Engineer: What surface does this minibinder cover?

Analyst: A patch made mostly of loops on an alpha/beta hydrolase family protein from Desulfobulbales, where hydrophobic side chains lie among charged ones. Every structure and outcome here is computed, with nothing measured.

Engineer: The target is: MKRLFLHGLDSSGFGTKGKFFAETYPDVLRPDFDGSLTERMERLRAIVADLQDLIIVGSSFGGLMATCLAVERPELVKRLILLAPALNFKEYQPPSTKLATQAILIIGHHDTVTPPDIVIPAAEDTFARLETVMVNDDHLLHESFRQLDWNTLLA

The starting binder is: MKMAERVKKHIEKNQELDTIAFMVEEVISEDLGDPDAVQKEIEENPGSPRGKEAQKQLKELWDEAFKDFPELFKEFKEGVRENGYSIVFPGD

Predicted starting complex, target first:
Amino acid sequence: MKRLFLHGLDSSGFGTKGKFFAETYPDVLRPDFDGSLTERMERLRAIVADLQDLIIVGSSFGGLMATCLAVERPELVKRLILLAPALNFKEYQPPSTKLATQAILIIGHHDTVTPPDIVIPAAEDTFARLETVMVNDDHLLHESFRQLDWNTLLA
Amino acid sequence: MKMAERVKKHIEKNQELDTIAFMVEEVISEDLGDPDAVQKEIEENPGSPRGKEAQKQLKELWDEAFKDFPELFKEFKEGVRENGYSIVFPGD
Repeated sequence: MKRLFLHGLDSSGFGTKGKFFAETYPDVLRPDFDGSLTERMERLRAIVADLQDLIIVGSSFGGLMATCLAVERPELVKRLILLAPALNFKEYQPPSTKLATQAILIIGHHDTVTPPDIVIPAAEDTFARLETVMVNDDHLLHESFRQLDWNTLLA
Repeated sequence: MKMAERVKKHIEKNQELDTIAFMVEEVISEDLGDPDAVQKEIEENPGSPRGKEAQKQLKELWDEAFKDFPELFKEFKEGVRENGYSIVFPGD
């Protein structure tokens, strides 16, 4: 079983959330991505080509990448932890048949970058097995991120 | 790092307009606050201290981040207007 953290557009594997995993869950892989969604997905596919039973934490645009991977290769992904995922991105369309993949969505009530009013319906259209956790926080999850039960989420 | 430096670094590697818009909303959220609230303050209270400061910081963002990409900036502004992002261009 492998665990991945996929960062957003204004970040890297060494950003604030990436440093948290480096310090507390060092076995979580934290690759760097740049470029277009197409280029990021090409790199992600290469990274996971020989992996299975993936647990993927995706933040914002990294949450979009994680969701896109689960749509195209559902057999690889055991669980998604989606932090304010960019499912409102213009190019994203939910699959015609909902995924059986376990997904946990954490999203801020006051998030205006990835608004819950758009993102939650998109996630419901994507995942048949979805737990939604709305927190009193913004897009960056400033107060909530470190307080999540990561031992359970990454188990 | 300043908003403009973060956006400029992104633009140097990715000029796809929707990813730029997403990046801009993320940096605004971090440094200025809720993008919708910032837009509303500028549109409804442009003369207030908060409205004036937000306009100044956004103008600096545009001038610095797109300095070397003037044609991209024109396309970006058009794309923002067409797609309804909460992004404002003071002085336009």

Binder loop residue N14 touches target G35 and hydrogen-bonds to its backbone. Does N14Y sacrifice binding strength?

Analyst: Yes, predicted strength falls, so the start remains the running best. No reliable pose emerges; a bulky ring may fit poorly against that backbone.

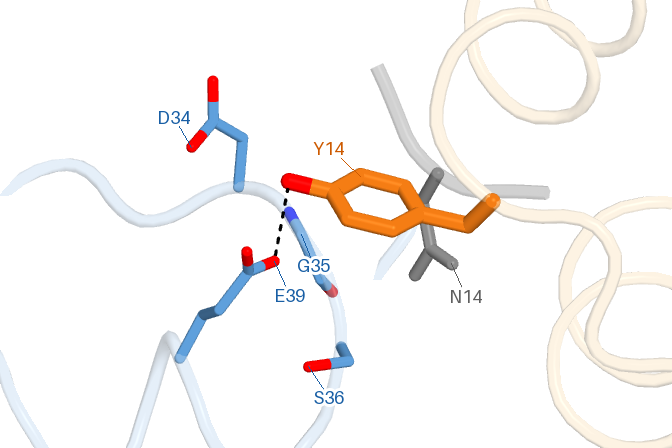
N14Y near target G35 and S36, with the old side chain gray, the new one orange and target residues blue. Only one of the repeated predictions is pictured each time, with dashes for its possible hydrogen bonds; a bond that most other predictions lack is treated as absent in the text.

Engineer: Binder H10, in helix 1, rests against target L9. What is the impact of H10R?

Analyst: Predicted binding weakens. The binder's placement becomes uncertain, perhaps because long, charged arginine suits the leucine less than a compact ring does.

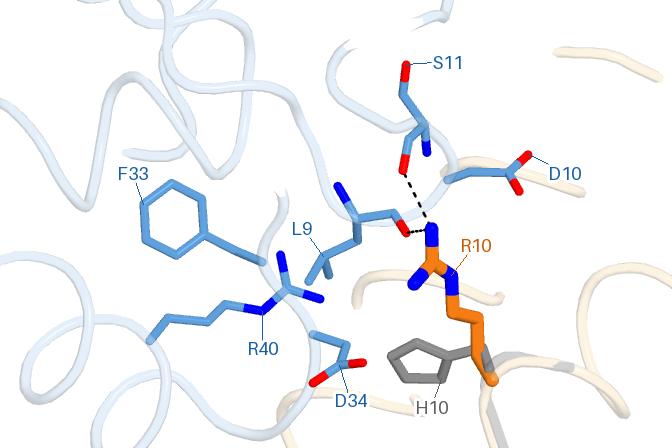
H10R near target L9, D10 and R40.

Engineer: Binder M23, in helix 2, touches target L9 and D10. Does M23Q improve on the running best?

Analyst: No, modelled binding declines. There is no dependable pose, but a polar amide is probably a poorer partner for leucine.

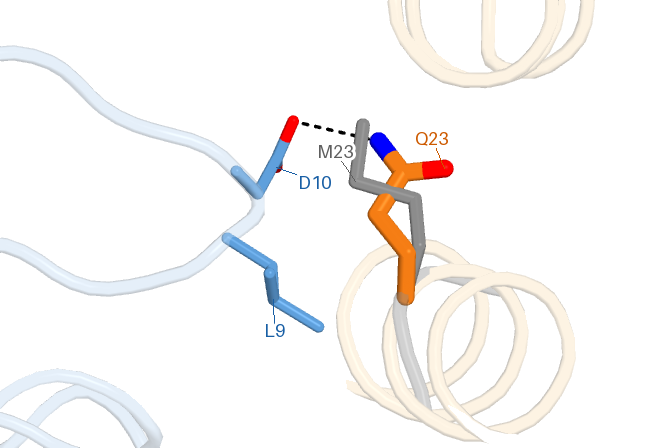
M23Q beside target L9 and D10.

Engineer: Along that helix, E26 hydrogen-bonds to target S60 and H139. Should E26Y bind worse?

Analyst: No, it is predicted to bind about equally, and is not kept. Tyrosine lies against target D10, V113 and H139. That packing may offset losing the hydrogen bonds and the binder's contacts with target T114 and L140.

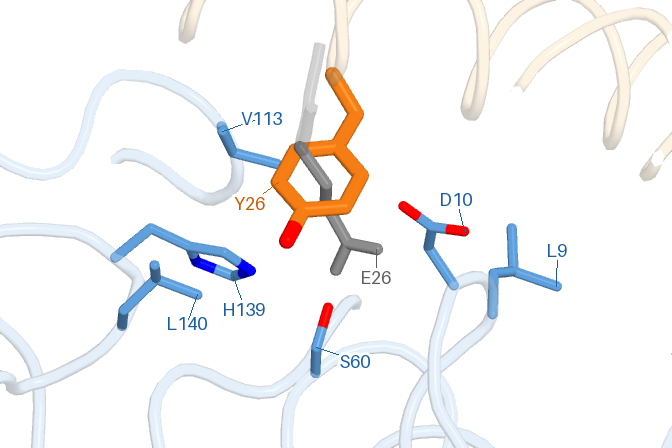
E26Y among target D10, S60, V113 and H139.

Engineer: Binder F22, also in helix 2, contacts target L9, A86, V113 and T114. Does F22L, together with E26I at the glutamate just discussed, sacrifice strength?

Analyst: Yes, computed strength drops, with no trustworthy pose. Leucine may underfill the ring's space, and isoleucine's side chain cannot hydrogen-bond, but this trial cannot separate the two.

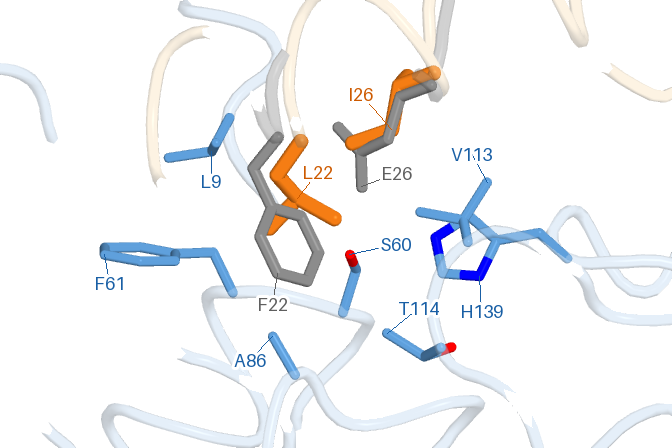
F22L and E26I with target A86, V113, S60 and H139.

Engineer: Binder T19, in helix 2, sits against target F61 and F89. What does T19Q do?

Analyst: Predicted strength increases greatly, making this the running best. Glutamine keeps both aromatic contacts, reaches target L9 and hydrogen-bonds to the backbone of target G35 and L37. Its longer reach may help, though other contacts shift too: binder P35 meets target V113, and binder N14 loses its hydrogen bond.

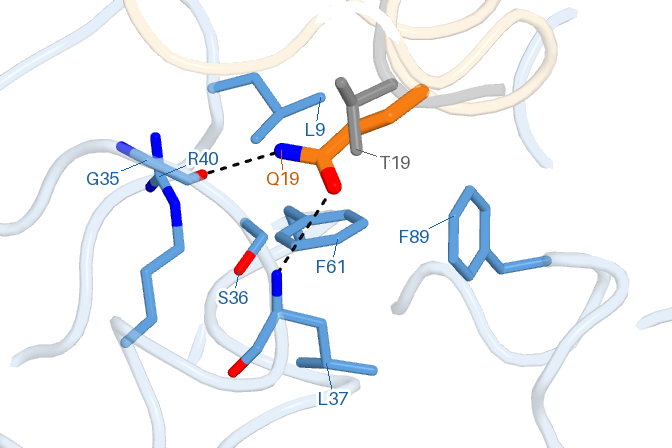
T19Q with target G35, L37, F61 and F89.

Engineer: Does Q19E, replacing that backbone-bonding amide with an acid, improve binding?

Analyst: No, predicted binding declines sharply. Glutamate still touches both target rings and bonds to L37, but loses the G35 bond. Its side chain cannot donate a hydrogen bond, and burying its charge is probably costly.

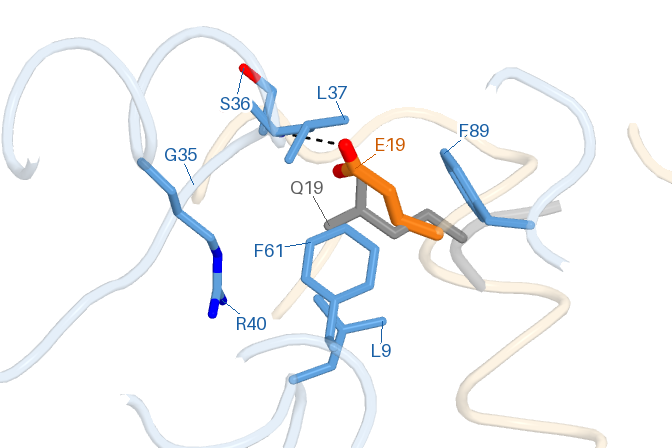
Q19E with target G35, S36, L37 and F61.

Engineer: Binder E25, in helix 2, leans on target V113. Should E25M bind worse than the running best?

Analyst: No, it is expected to bind better, and is carried forward with T19Q. Methionine touches the same valine, plausibly suiting it better than a charged side chain, although binder F22 loses contact with target L9 and T114.

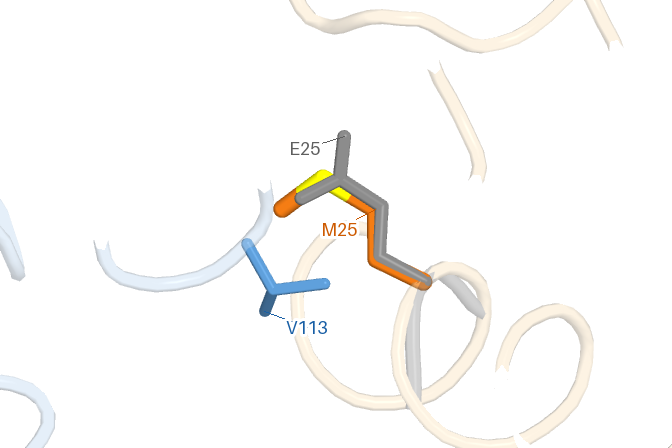
E25M beside target V113.

Engineer: Binder D36, in helix 3, touches target T112 and hydrogen-bonds to it through its own backbone. Does D36G cost strength?

Analyst: Yes, the predicted loss is large. No convincing pose remains; glycine's flexibility might loosen the start of this helix in this design.

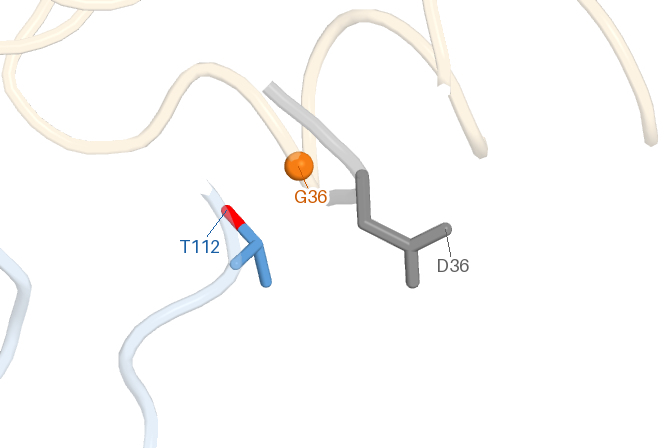
D36G beside target T112.

Engineer: Binder R6, in helix 1, forms a salt bridge with target D10. What is the impact of R6I combined with D36Y, at the contact with target T112?

Analyst: Computed strength decreases greatly, and the pose is unresolved. Losing the bridge or crowding the threonine could be responsible, but neither mutation is isolated.

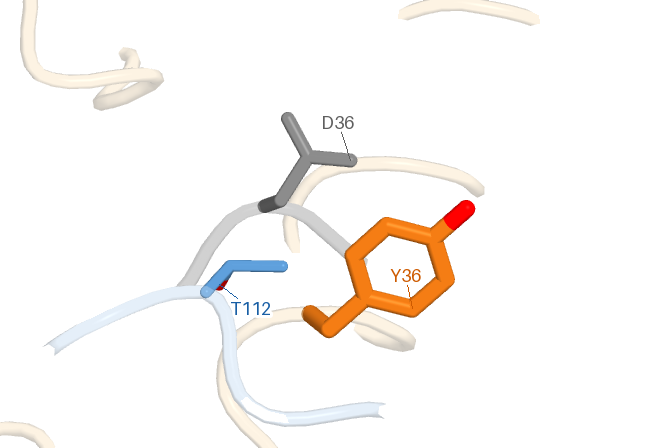
D36Y near target T112, laid onto the earlier design's pose.

Engineer: Binder loop residue E16 lies near the like-charged target E91, while E30 in helix 2 touches target L140. Does E16L with E30Y improve binding?

Analyst: No, modelled binding is far poorer, without a reliable placement. Any relief from repulsion seems outweighed, perhaps by tyrosine's bulk or by a disturbed loop.

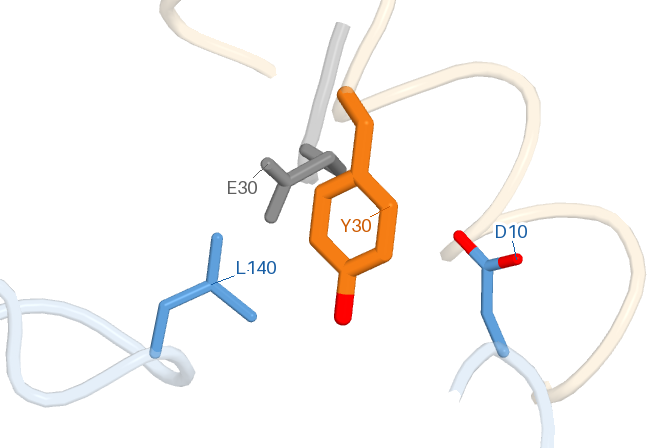
E30Y near target D10 and L140, laid onto the earlier design's pose.

Engineer: Binder F22 now contacts target A86, N88, F89 and V113, and binder E26 bonds to target S60. Should F22E with E26I bind worse?

Analyst: Yes, far worse in the predictions, with no settled pose. A charge in the ring's largely hydrophobic site is a plausible cause, though E26I may contribute.

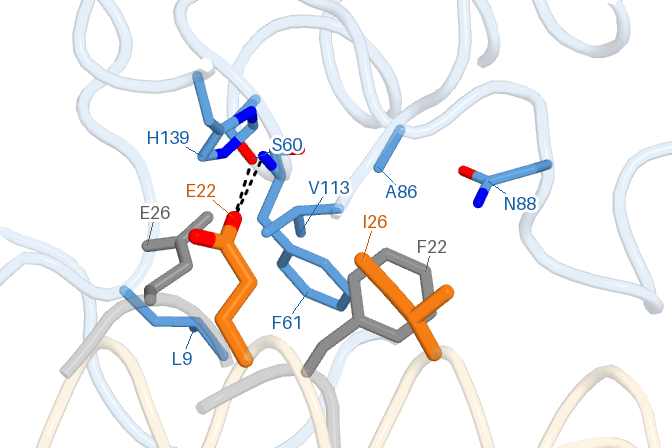
F22E and E26I with target S60, A86, N88 and V113.

Engineer: Binder M23 still covers target L9 and D10. Does M23E sacrifice strength when paired with E26D, which shortens the partner of target S60?

Analyst: Yes, predicted strength falls steeply. The new contacts are uncertain, but the added acid could repel target D10, and aspartate may not reach the serine.

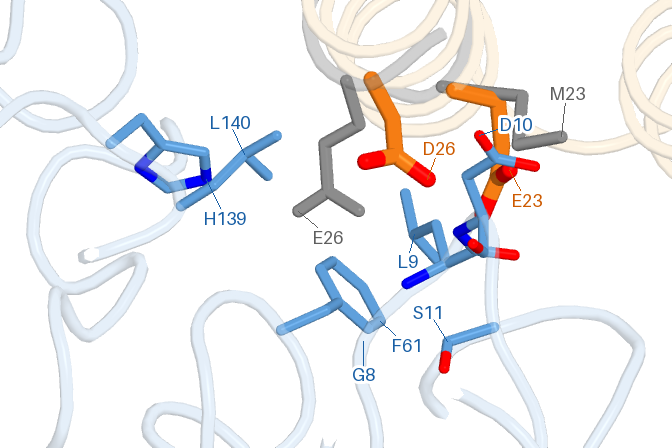
M23E and E26D near target L9, D10 and H139, laid onto the earlier design's pose.

Engineer: Binder G79, in helix 5, has no consistent target contact, while binder D36 meets target T112. What do D36G and G79F do together?

Analyst: Predicted strength increases, and both enter the running best. G36 keeps the backbone bond, F79 only grazes target K90, and binder D18 gains a bond to that lysine's backbone. Since D36G alone fares far worse on the same design, G79F makes the difference here. Its faint contact does not explain why; it may steady the binder's fold.

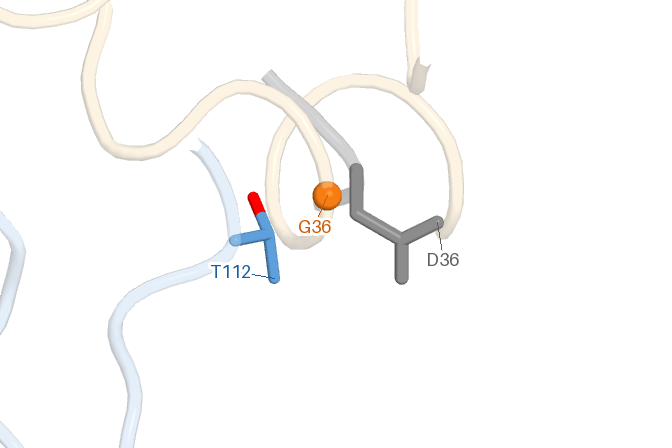
D36G next to target T112.

Engineer: Binder D18, in helix 2, touches target F89 and K90 besides making that bond. Does D18E improve binding?

Analyst: No, predicted binding is on a par, so D18 stays. Glutamate makes the same contacts, suggesting room for either length.

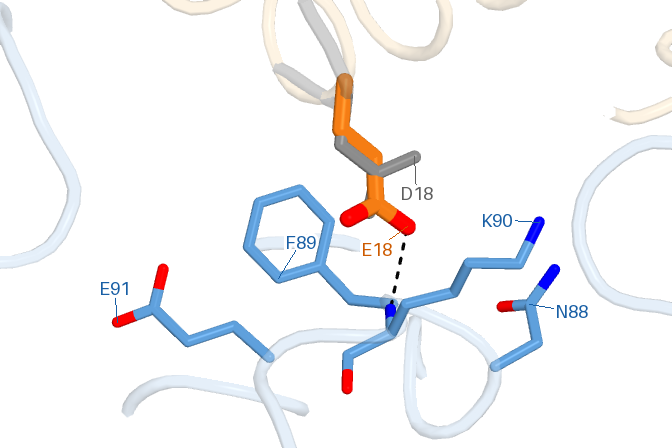
D18E with target F89 and K90.

Engineer: Binder Q19 touches target L9, S36, F61 and F89 and bonds to the target backbone at G35 and L37. Should Q19S bind worse?

Analyst: No, it is expected to bind about the same, and Q19 stays. Serine retains only the F89 contact, while binder H10 picks up target L9, possibly compensating. Glutamine's hydrogen bonds therefore look dispensable in this design, and cannot be assumed to explain its advantage over threonine.

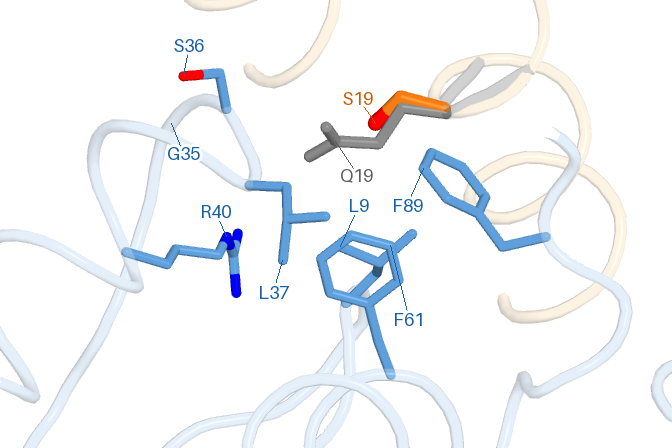
Q19S with target L9, G35, L37 and F89.

Engineer: Binder R6 still pairs with target D10. Does R6K sacrifice strength?

Analyst: No, computed strength is preserved, and R6 stays. Lysine maintains the contact and salt bridge, so either positive side chain appears to serve.

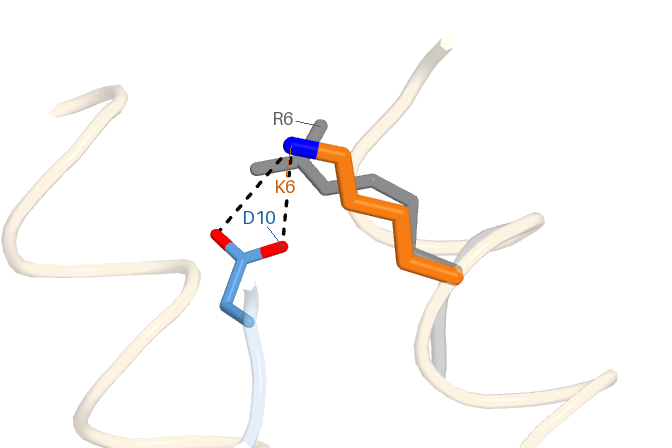
R6K beside target D10.

Engineer: Which design ranks highest overall?

Analyst: The one carrying T19Q, E25M, D36G and G79F. It is predicted to bind far better than the start, with a confidently modelled interface. Its sequence is: MKMAERVKKHIEKNQELDQIAFMVMEVISEDLGDPGAVQKEIEENPGSPRGKEAQKQLKELWDEAFKDFPELFKEFKEFVRENGYSIVFPGD

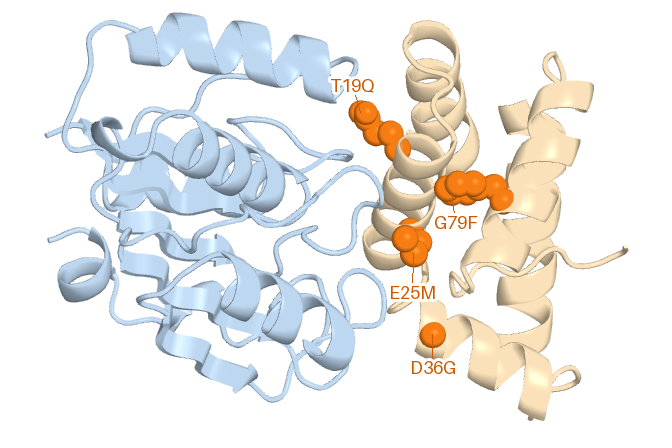
The whole final complex, with the target pale blue, the binder pale orange and side chains that differ from the start as orange spheres.

Engineer: What does this target want from a binder?

Analyst: The predictions favor an interface carried by helix 2, with hydrophobic side chains at its center: binder F22 against target A86, F89 and V113, binder M23 on target L9, and binder M25 on target V113. Binder position 19 favors neutral glutamine over threonine or glutamate, with serine comparable in the final design.

Around that center, they favor a positive charge at binder position 6 facing target D10, and accept either acid at position 18 beside target K90. Binder E26 bonds to target S60 and H139, although tyrosine is tolerated in the starting design. Binder residues 34 to 36 hold target T112 and V113.

They disfavor polar replacements for binder M23, arginine at 10 and tyrosine at 14. The pairs that replace F22 and E26, R6 and D36, or E16 and E30 also rank lower, though the blame cannot be divided. Glycine at binder position 36 is favored only alongside F79, so a mutation needs judging in the design that carries it.